Client: The target is a bacterial GNAT-family acetyltransferase: MNFDTRPYQPSDLLYLRQIYLASRTVAFTWESPQGYQLEDFDQATRDEVIWVAAVGDRPVGYISWWEPDNFVHHLFIDPHFTRRGIGSALLHSCLTQVGRPVSLKCVQRNTAAIAFYVSQGWWIVSTGHSPEGAYYRMVFDQE

The starting design is a 65-residue minibinder: DLNYTMEELREILKELLEEVHREYGMKVSDRNGTVFVDGDKLFLLFVYRGEVYKIEIPKDSKYFR

The two are predicted to dock like this:
Amino acid sequence: MNFDTRPYQPSDLLYLRQIYLASRTVAFTWESPQGYQLEDFDQATRDEVIWVAAVGDRPVGYISWWEPDNFVHHLFIDPHFTRRGIGSALLHSCLTQVGRPVSLKCVQRNTAAIAFYVSQGWWIVSTGHSPEGAYYRMVFDQE
Amino acid sequence: DLNYTMEELREILKELLEEVHREYGMKVSDRNGTVFVDGDKLFLLFVYRGEVYKIEIPKDSKYFR
Repeated sequence: MNFDTRPYQPSDLLYLRQIYLASRTVAFTWESPQGYQLEDFDQATRDEVIWVAAVGDRPVGYISWWEPDNFVHHLFIDPHFTRRGIGSALLHSCLTQVGRPVSLKCVQRNTAAIAFYVSQGWWIVSTGHSPEGAYYRMVFDQE
Repeated sequence: DLNYTMEELREILKELLEEVHREYGMKVSDRNGTVFVDGDKLFLLFVYRGEVYKIEIPKDSKYFR
């Protein structure tokens, strides 16, 4: 029930790999899960800054930030812990530490994520395409 | 093509959400909406009762410059 947010630590690695895999499997049901590996997290987040949400010492979500572009790359919550304010808390932890504007990409068909980011004060500034489909590029530009 | 400042988009958002309230009875805070350009089109996107609505703004609208 209660959770805290904190910087990533090496003991989180296995949990974050599992959260990454589970979140992509559930969130992208149109993609084959056979193409995902536990180590894909390592490659995807190389050199990124990570904050973790944890219940006790157990990570239940994370946000990753790519400093060169001021870009939020991942915001993933363990599917068993969704709708508990964890996404909002992780966003807050990141946004208080980084400059403005902050950007992210959100696949257009992921309407739950779009609703979440809009409710958090993010604006759509452009559209684009990726292998995962059409996306919105969104920014947060509040102090 | 279409160029707007963020201040202009915020003003357009407020006016459009008032129209949404008048026309459909949906009262939406401007913290739950956004207005954006995609190519030569202008869109309103807002969240109401957990659902996302995306509306193309007609080109004969006063909001096109």

Consultant: All structures and binding changes here are a model's predictions, not measurements.

Client: Tighter or looser predicted binding after the binder mutation L13→A?

Consultant: Neither, really. L13, in the binder's first helix, rests against the target's W123. Alanine still reaches that ring, and the binder's M6 picks up the target's V125. A large side chain seems unnecessary here. The starting design remains the parent sequence, the best so far, on which each mutant is built.

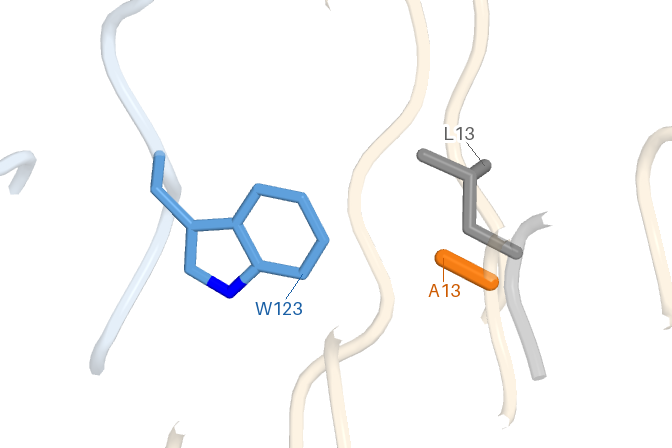
L13→A beside the target's W123, with the old side chain gray, the new one orange and target residues blue. The close-ups each come from a single predicted structure, whose polar contacts are dashed; the text goes by what most predictions agree on, which may be fewer bonds.

Client: Tell me if L45→E compromises binding.

Consultant: Yes, predicted binding is severely compromised. L45, on the binder's second strand, lies against the target's I114, I124 and Y136. With glutamate, the model finds no convincing way to dock the binder. Burying a charge among these largely nonpolar side chains probably costs too much.

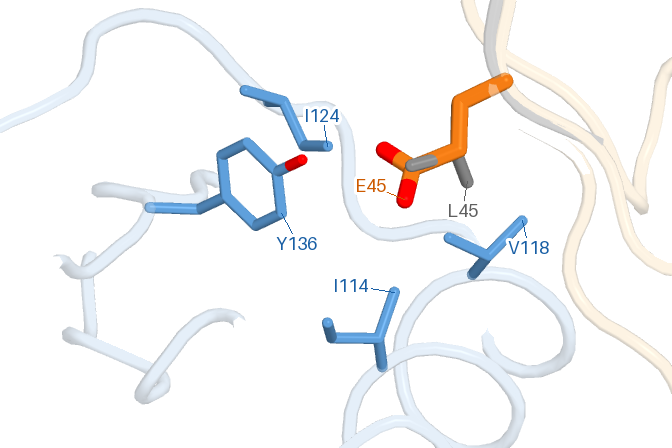
L45→E overlaid on the parent's pose, with the target's I114, V118, I124 and Y136.

Client: Suppose T34→W were present. Would this become a poorer binder?

Consultant: Yes, a far poorer one, by prediction. T34, on the binder's first strand, sits against the target's W123 and I124 and hydrogen bonds to the I124 backbone. The mutant has no reliable bound pose. Tryptophan may be too bulky for a spot so near the target's main chain.

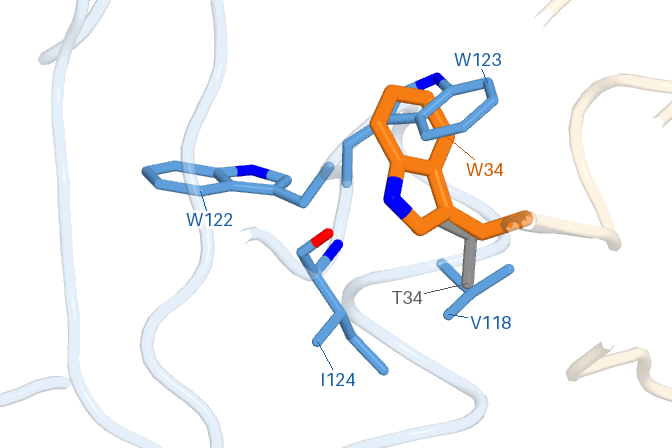
T34→W overlaid on the parent's pose, with the target's V118, W122, W123 and I124.

Client: Indicate whether T34→V raises, lowers or preserves binding.

Consultant: It is predicted to preserve it. Valine has nearly threonine's shape, with a methyl replacing the hydroxyl. It keeps the packing against the target's W123 and I124 but drops the backbone hydrogen bond, suggesting that fit matters more than that bond. With no gain, the parent sequence keeps T34.

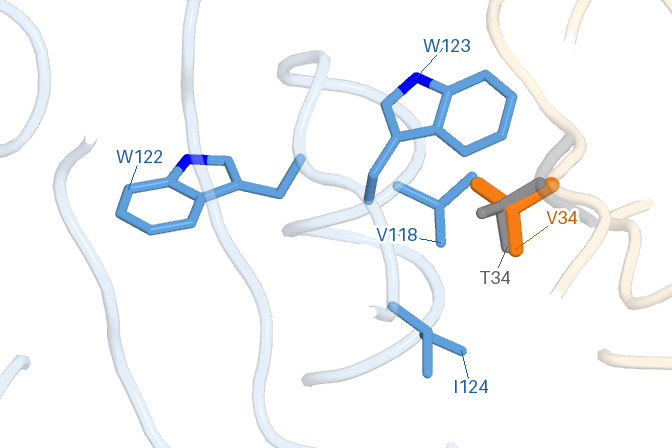
T34→V with the target's V118, W122, W123 and I124.

Client: So if I introduce F36→I, does binding go down?

Consultant: Yes, it drops steeply in the prediction. F36, also on the binder's first strand, lays its ring against the target's I124 and Y136. With isoleucine, the binder's placement becomes uncertain. It is still hydrophobic, but presumably too short and branched to replace a flat aromatic face.

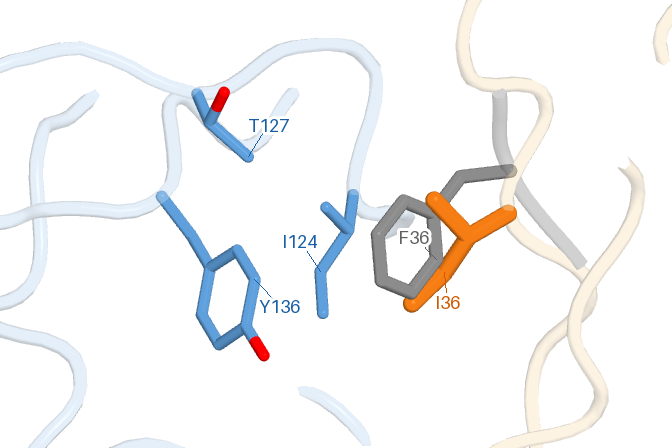
F36→I with the target's I124, T127 and Y136.

Client: Tighter or looser after T34→F?

Consultant: Much looser, the model predicts. Threonine's close fit against the target's W123 and I124 gives way to a complex with no trustworthy arrangement. Since valine is tolerated and both aromatics are not, size is the likely obstacle.

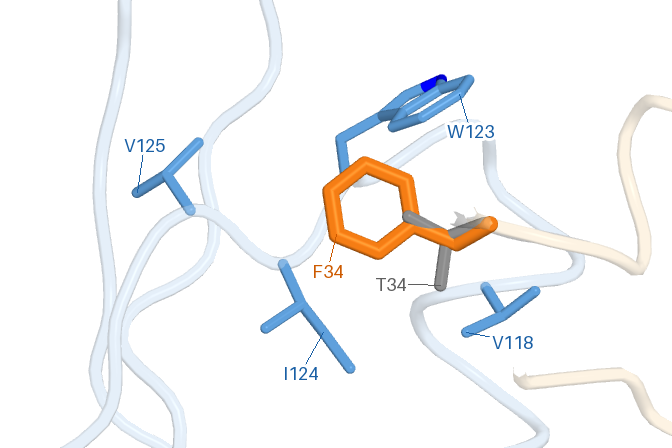
T34→F overlaid on the parent's pose, with the target's V118, W123, I124 and V125.

Client: Tell me if F36→L compromises binding.

Consultant: Yes, badly, according to the prediction, and again no dependable pose emerges. Leucine branches farther from the backbone than isoleucine, yet it does not rescue the fit. The target's I124 and Y136 seem to need the ring's breadth, beyond mere hydrophobicity.

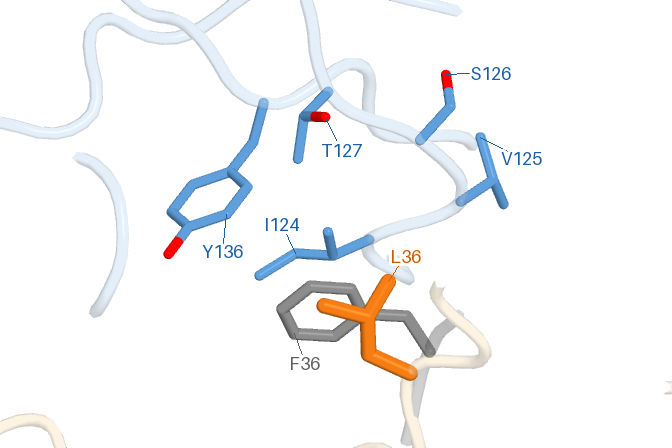
F36→L with the target's I124, V125, S126, T127 and Y136.

Client: Suppose V35→A were present. Would the binder be poorer?

Consultant: No, it is expected to be about as good as before. V35 only grazes the target's W123 and I124, as does alanine. Side chains alternate sides along a strand, so this one, between the binder's T34 and F36, probably points away from the main contact. V35 stays.

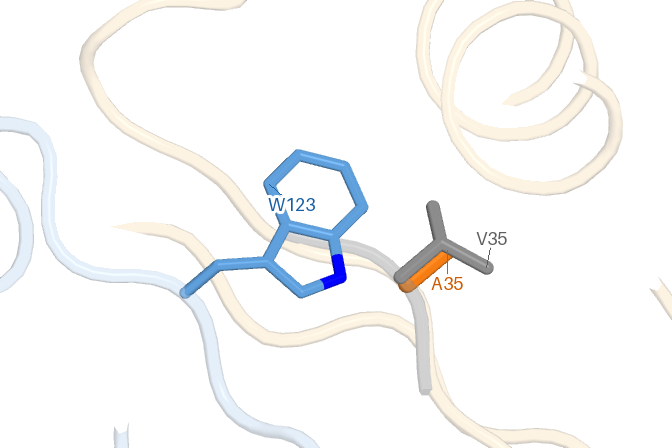
V35→A near the target's W123.

Client: Indicate whether L9→F raises, lowers or preserves binding.

Consultant: It preserves predicted binding. L9, in the binder's first helix, leans on the target's W123, and phenylalanine does the same without finding new partners. There is apparently room for a ring but no reward for it, so the parent sequence is unchanged.

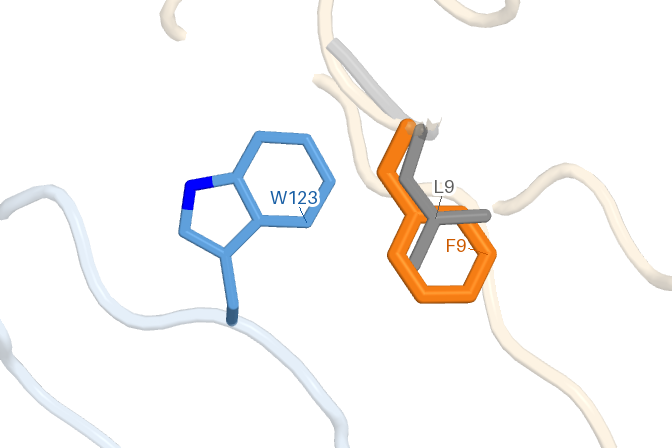
L9→F beside the target's W123.

Client: If I introduce K54→Q, does binding go down?

Consultant: Yes, predicted binding drops, though not drastically. K54, on the binder's third strand, hydrogen bonds to the target's Y136. Glutamine makes that bond too, so the contacts don't account for the loss. Lysine's charge or longer reach may matter, and K54 stays.

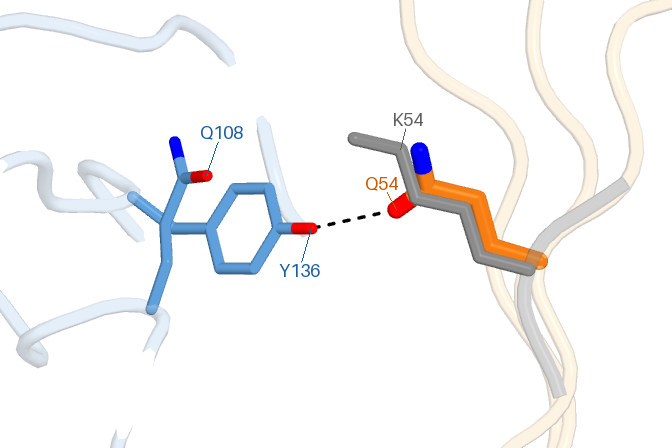
K54→Q with the target's Q108 and Y136.

Client: Tighter or looser after L13→N?

Consultant: Tighter, by prediction. Asparagine lies against the target's W123 just as leucine does, with no new hydrogen bond, so the cause is unclear. Together with the alanine mutant, it suggests this helix position need not be strongly hydrophobic. The mutant with N13 becomes the parent sequence.

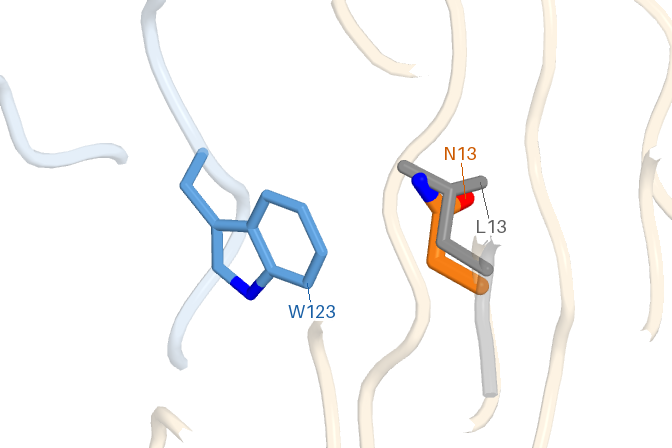
L13→N beside the target's W123.

Client: Tell me if F36→D compromises binding.

Consultant: Yes, the predicted loss is large, and the model cannot settle on a bound arrangement. Aspartate removes the ring that covers the target's I124 and Y136 and brings a charge to that surface. Since uncharged replacements also fare badly, losing the ring may be explanation enough.

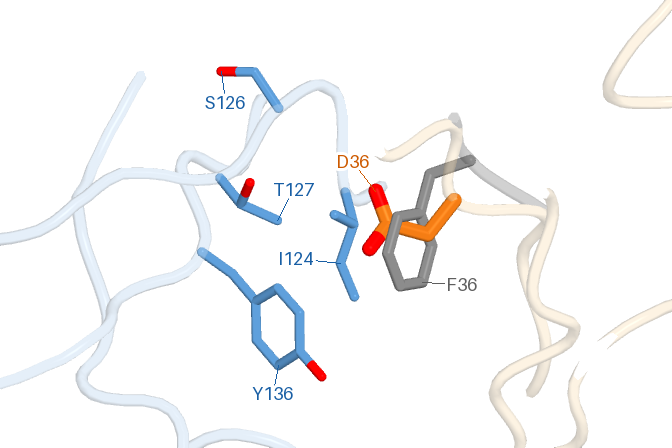
F36→D overlaid on the parent's pose, with the target's I124, S126, T127 and Y136.

Client: Suppose Y24→K were present. Would the binder be poorer?

Consultant: No, it is predicted to be a far better one. Position 24 is in the binder's first helix, and neither tyrosine nor lysine there makes lasting contact with the target. The effect may be indirect, through the binder's fold or overall charge, but that is conjecture. The parent sequence now carries both N13 and K24.

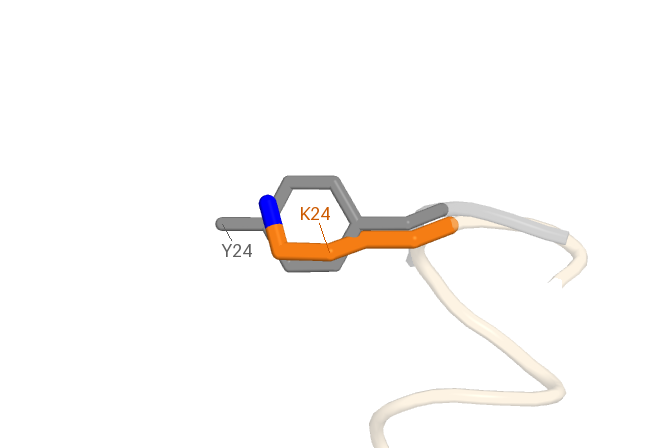
Y24→K, with no target residue near enough to be drawn.

Client: Indicate whether G33→P raises, lowers or preserves binding.

Consultant: It sharply lowers predicted binding. G33, on the binder's first strand, skims the target's V118 and W123; proline skims only W123. The binder's F36 gains contact with the target's T127, while its T34 loses the hydrogen bond to the target's I124 backbone. T34→V loses that bond harmlessly, so I suspect a broader distortion of the strand by rigid proline.

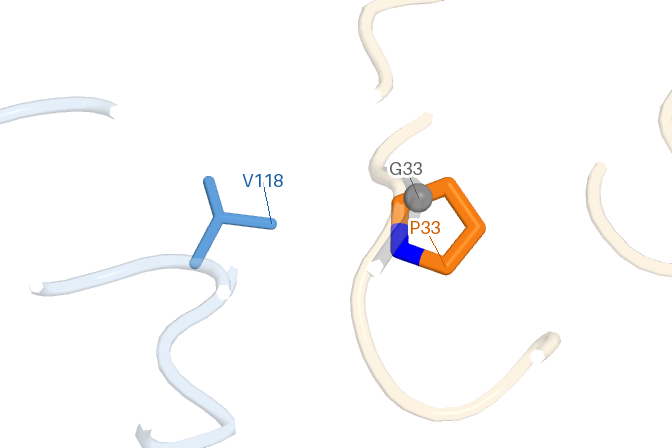
G33→P near the target's V118.

Client: So if I introduce R31→K, does binding go down?

Consultant: No, it holds steady in the model. R31, in a binder loop, just brushes the target's V118 and S119. Lysine keeps the positive charge and brushes only V118. So marginal a contact probably contributes little, and R31 stays.

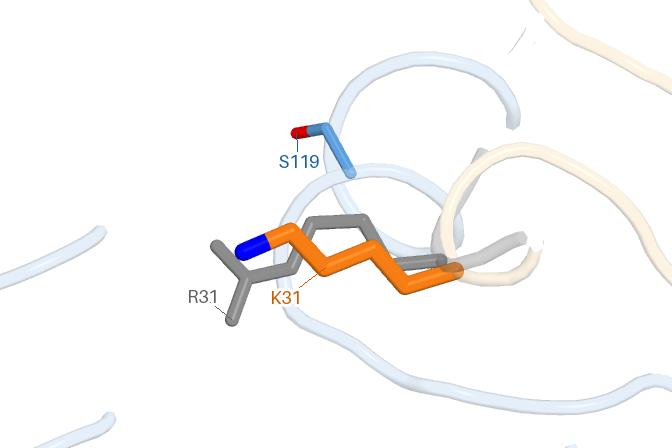
R31→K near the target's S119.

Client: Tighter or looser after T34→F, now on the parent sequence with N13 and K24?

Consultant: Much looser again, by prediction. In this parent, T34 hydrogen bonds to the target's W123 as well as the I124 backbone. Phenylalanine gives up that bonding, still packs against both residues and reaches the target's V118. The binder's N32 and F36 gain the target's V118 and T127 respectively, but its N13 leaves the target's W123 and its L45 leaves the target's I114. The ring seems to push the interface out of alignment.

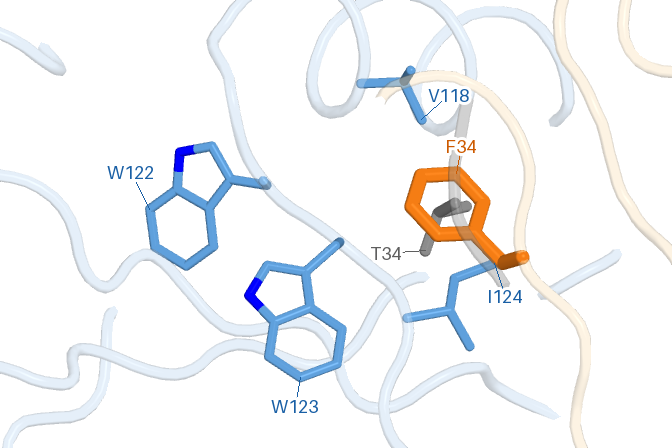
T34→F with the target's V118, W122, W123 and I124.

Client: Tell me if F36→I compromises binding in this parent sequence.

Consultant: Yes, predicted binding again falls heavily, with no credible docked structure. Whatever N13 and K24 contribute, it does not make up for removing the ring from the target's I124 and Y136.

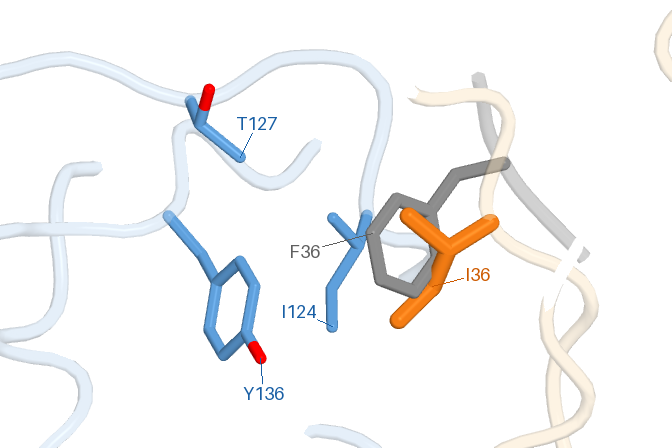
F36→I with the target's I124, T127 and Y136.

Client: Suppose N32→F were present. Would the binder be poorer?

Consultant: No, about as good as before, the model predicts. N32, in the binder's loop, has only glancing contact with the target's V118 and S119. Phenylalanine settles against S119, and the binder's R31 gains a hydrogen bond to that serine's backbone. Added contacts at this rim, probably exposed to water, bring no clear benefit, so N32 stays.

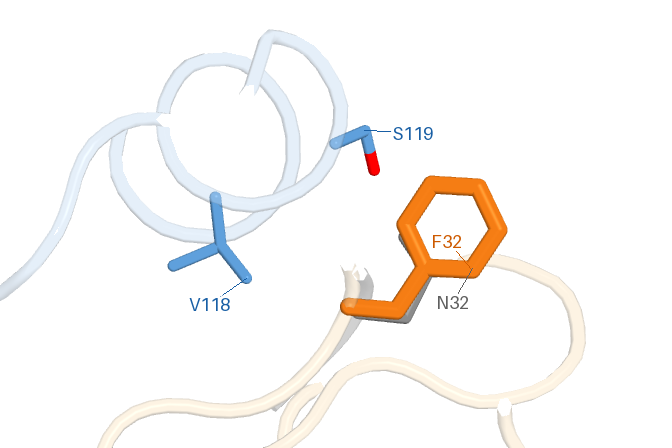
N32→F with the target's V118 and S119.

Client: Indicate whether V47→K raises, lowers or preserves binding.

Consultant: It greatly lowers predicted binding. V47, on the binder's second strand, nestles against A115 and V118 of a target helix; lysine keeps only A115. The binder's T34 picks up the target's V118 but loses its hydrogen bond to the target's I124 backbone. The binder's L45 and V52 also part from the target's I124 and I114 respectively. A long, charged side chain on this nonpolar patch probably unseats its neighbors.

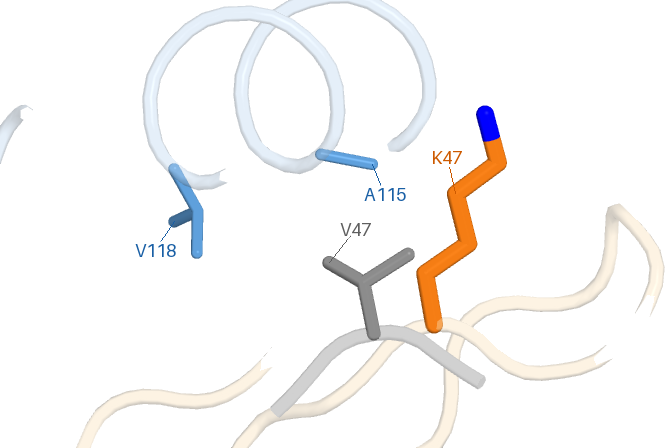
V47→K with the target's A115 and V118.

Client: Which design comes out best overall?

Consultant: The one carrying L13→N and Y24→K. It is predicted to bind far better than the starting design, with a confidently modelled interface.

Its sequence is: DLNYTMEELREINKELLEEVHREKGMKVSDRNGTVFVDGDKLFLLFVYRGEVYKIEIPKDSKYFR

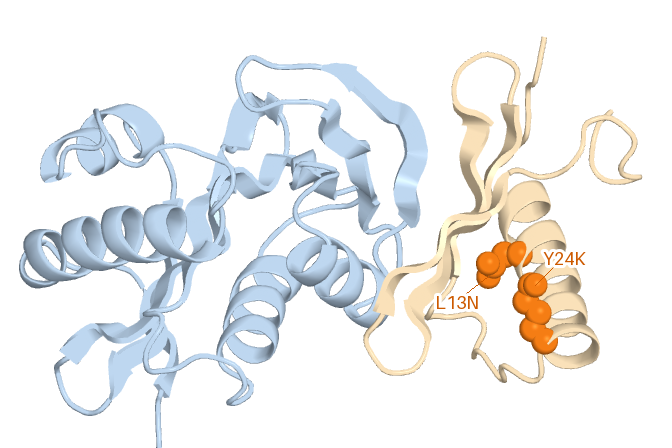
The whole final complex, with the target pale blue, the binder pale orange and the side chains that differ from the start as orange spheres.

Client: What does this target want from a binder?

Consultant: The predictions favor a closely fitted, mostly nonpolar sheet face. On the binder, keep aromatic F36 against the target's I124 and Y136, L45 against its I114, I124 and Y136, and compact V47 against its A115 and V118. Binder position 34 suits a small, branched side chain, threonine or valine, beside the target's W123 and I124. Lysine is preferred to glutamine at binder position 54, by the target's Y136.

The final model also has the binder's M6 and R10 on the target's W123, its D38 hydrogen bonded to the target's T127, and its V52 on the target's T111, I114 and A115, though no mutant tests those positions. The binder's N13 and K24 are favored for reasons the contacts leave open, while its positions 9, 31, 32 and 35 tolerate the changes tried.

In the binder, the predictions argue against charges at 36, 45 or 47, aliphatic substitutes for F36, aromatic bulk at 34 and proline at 33.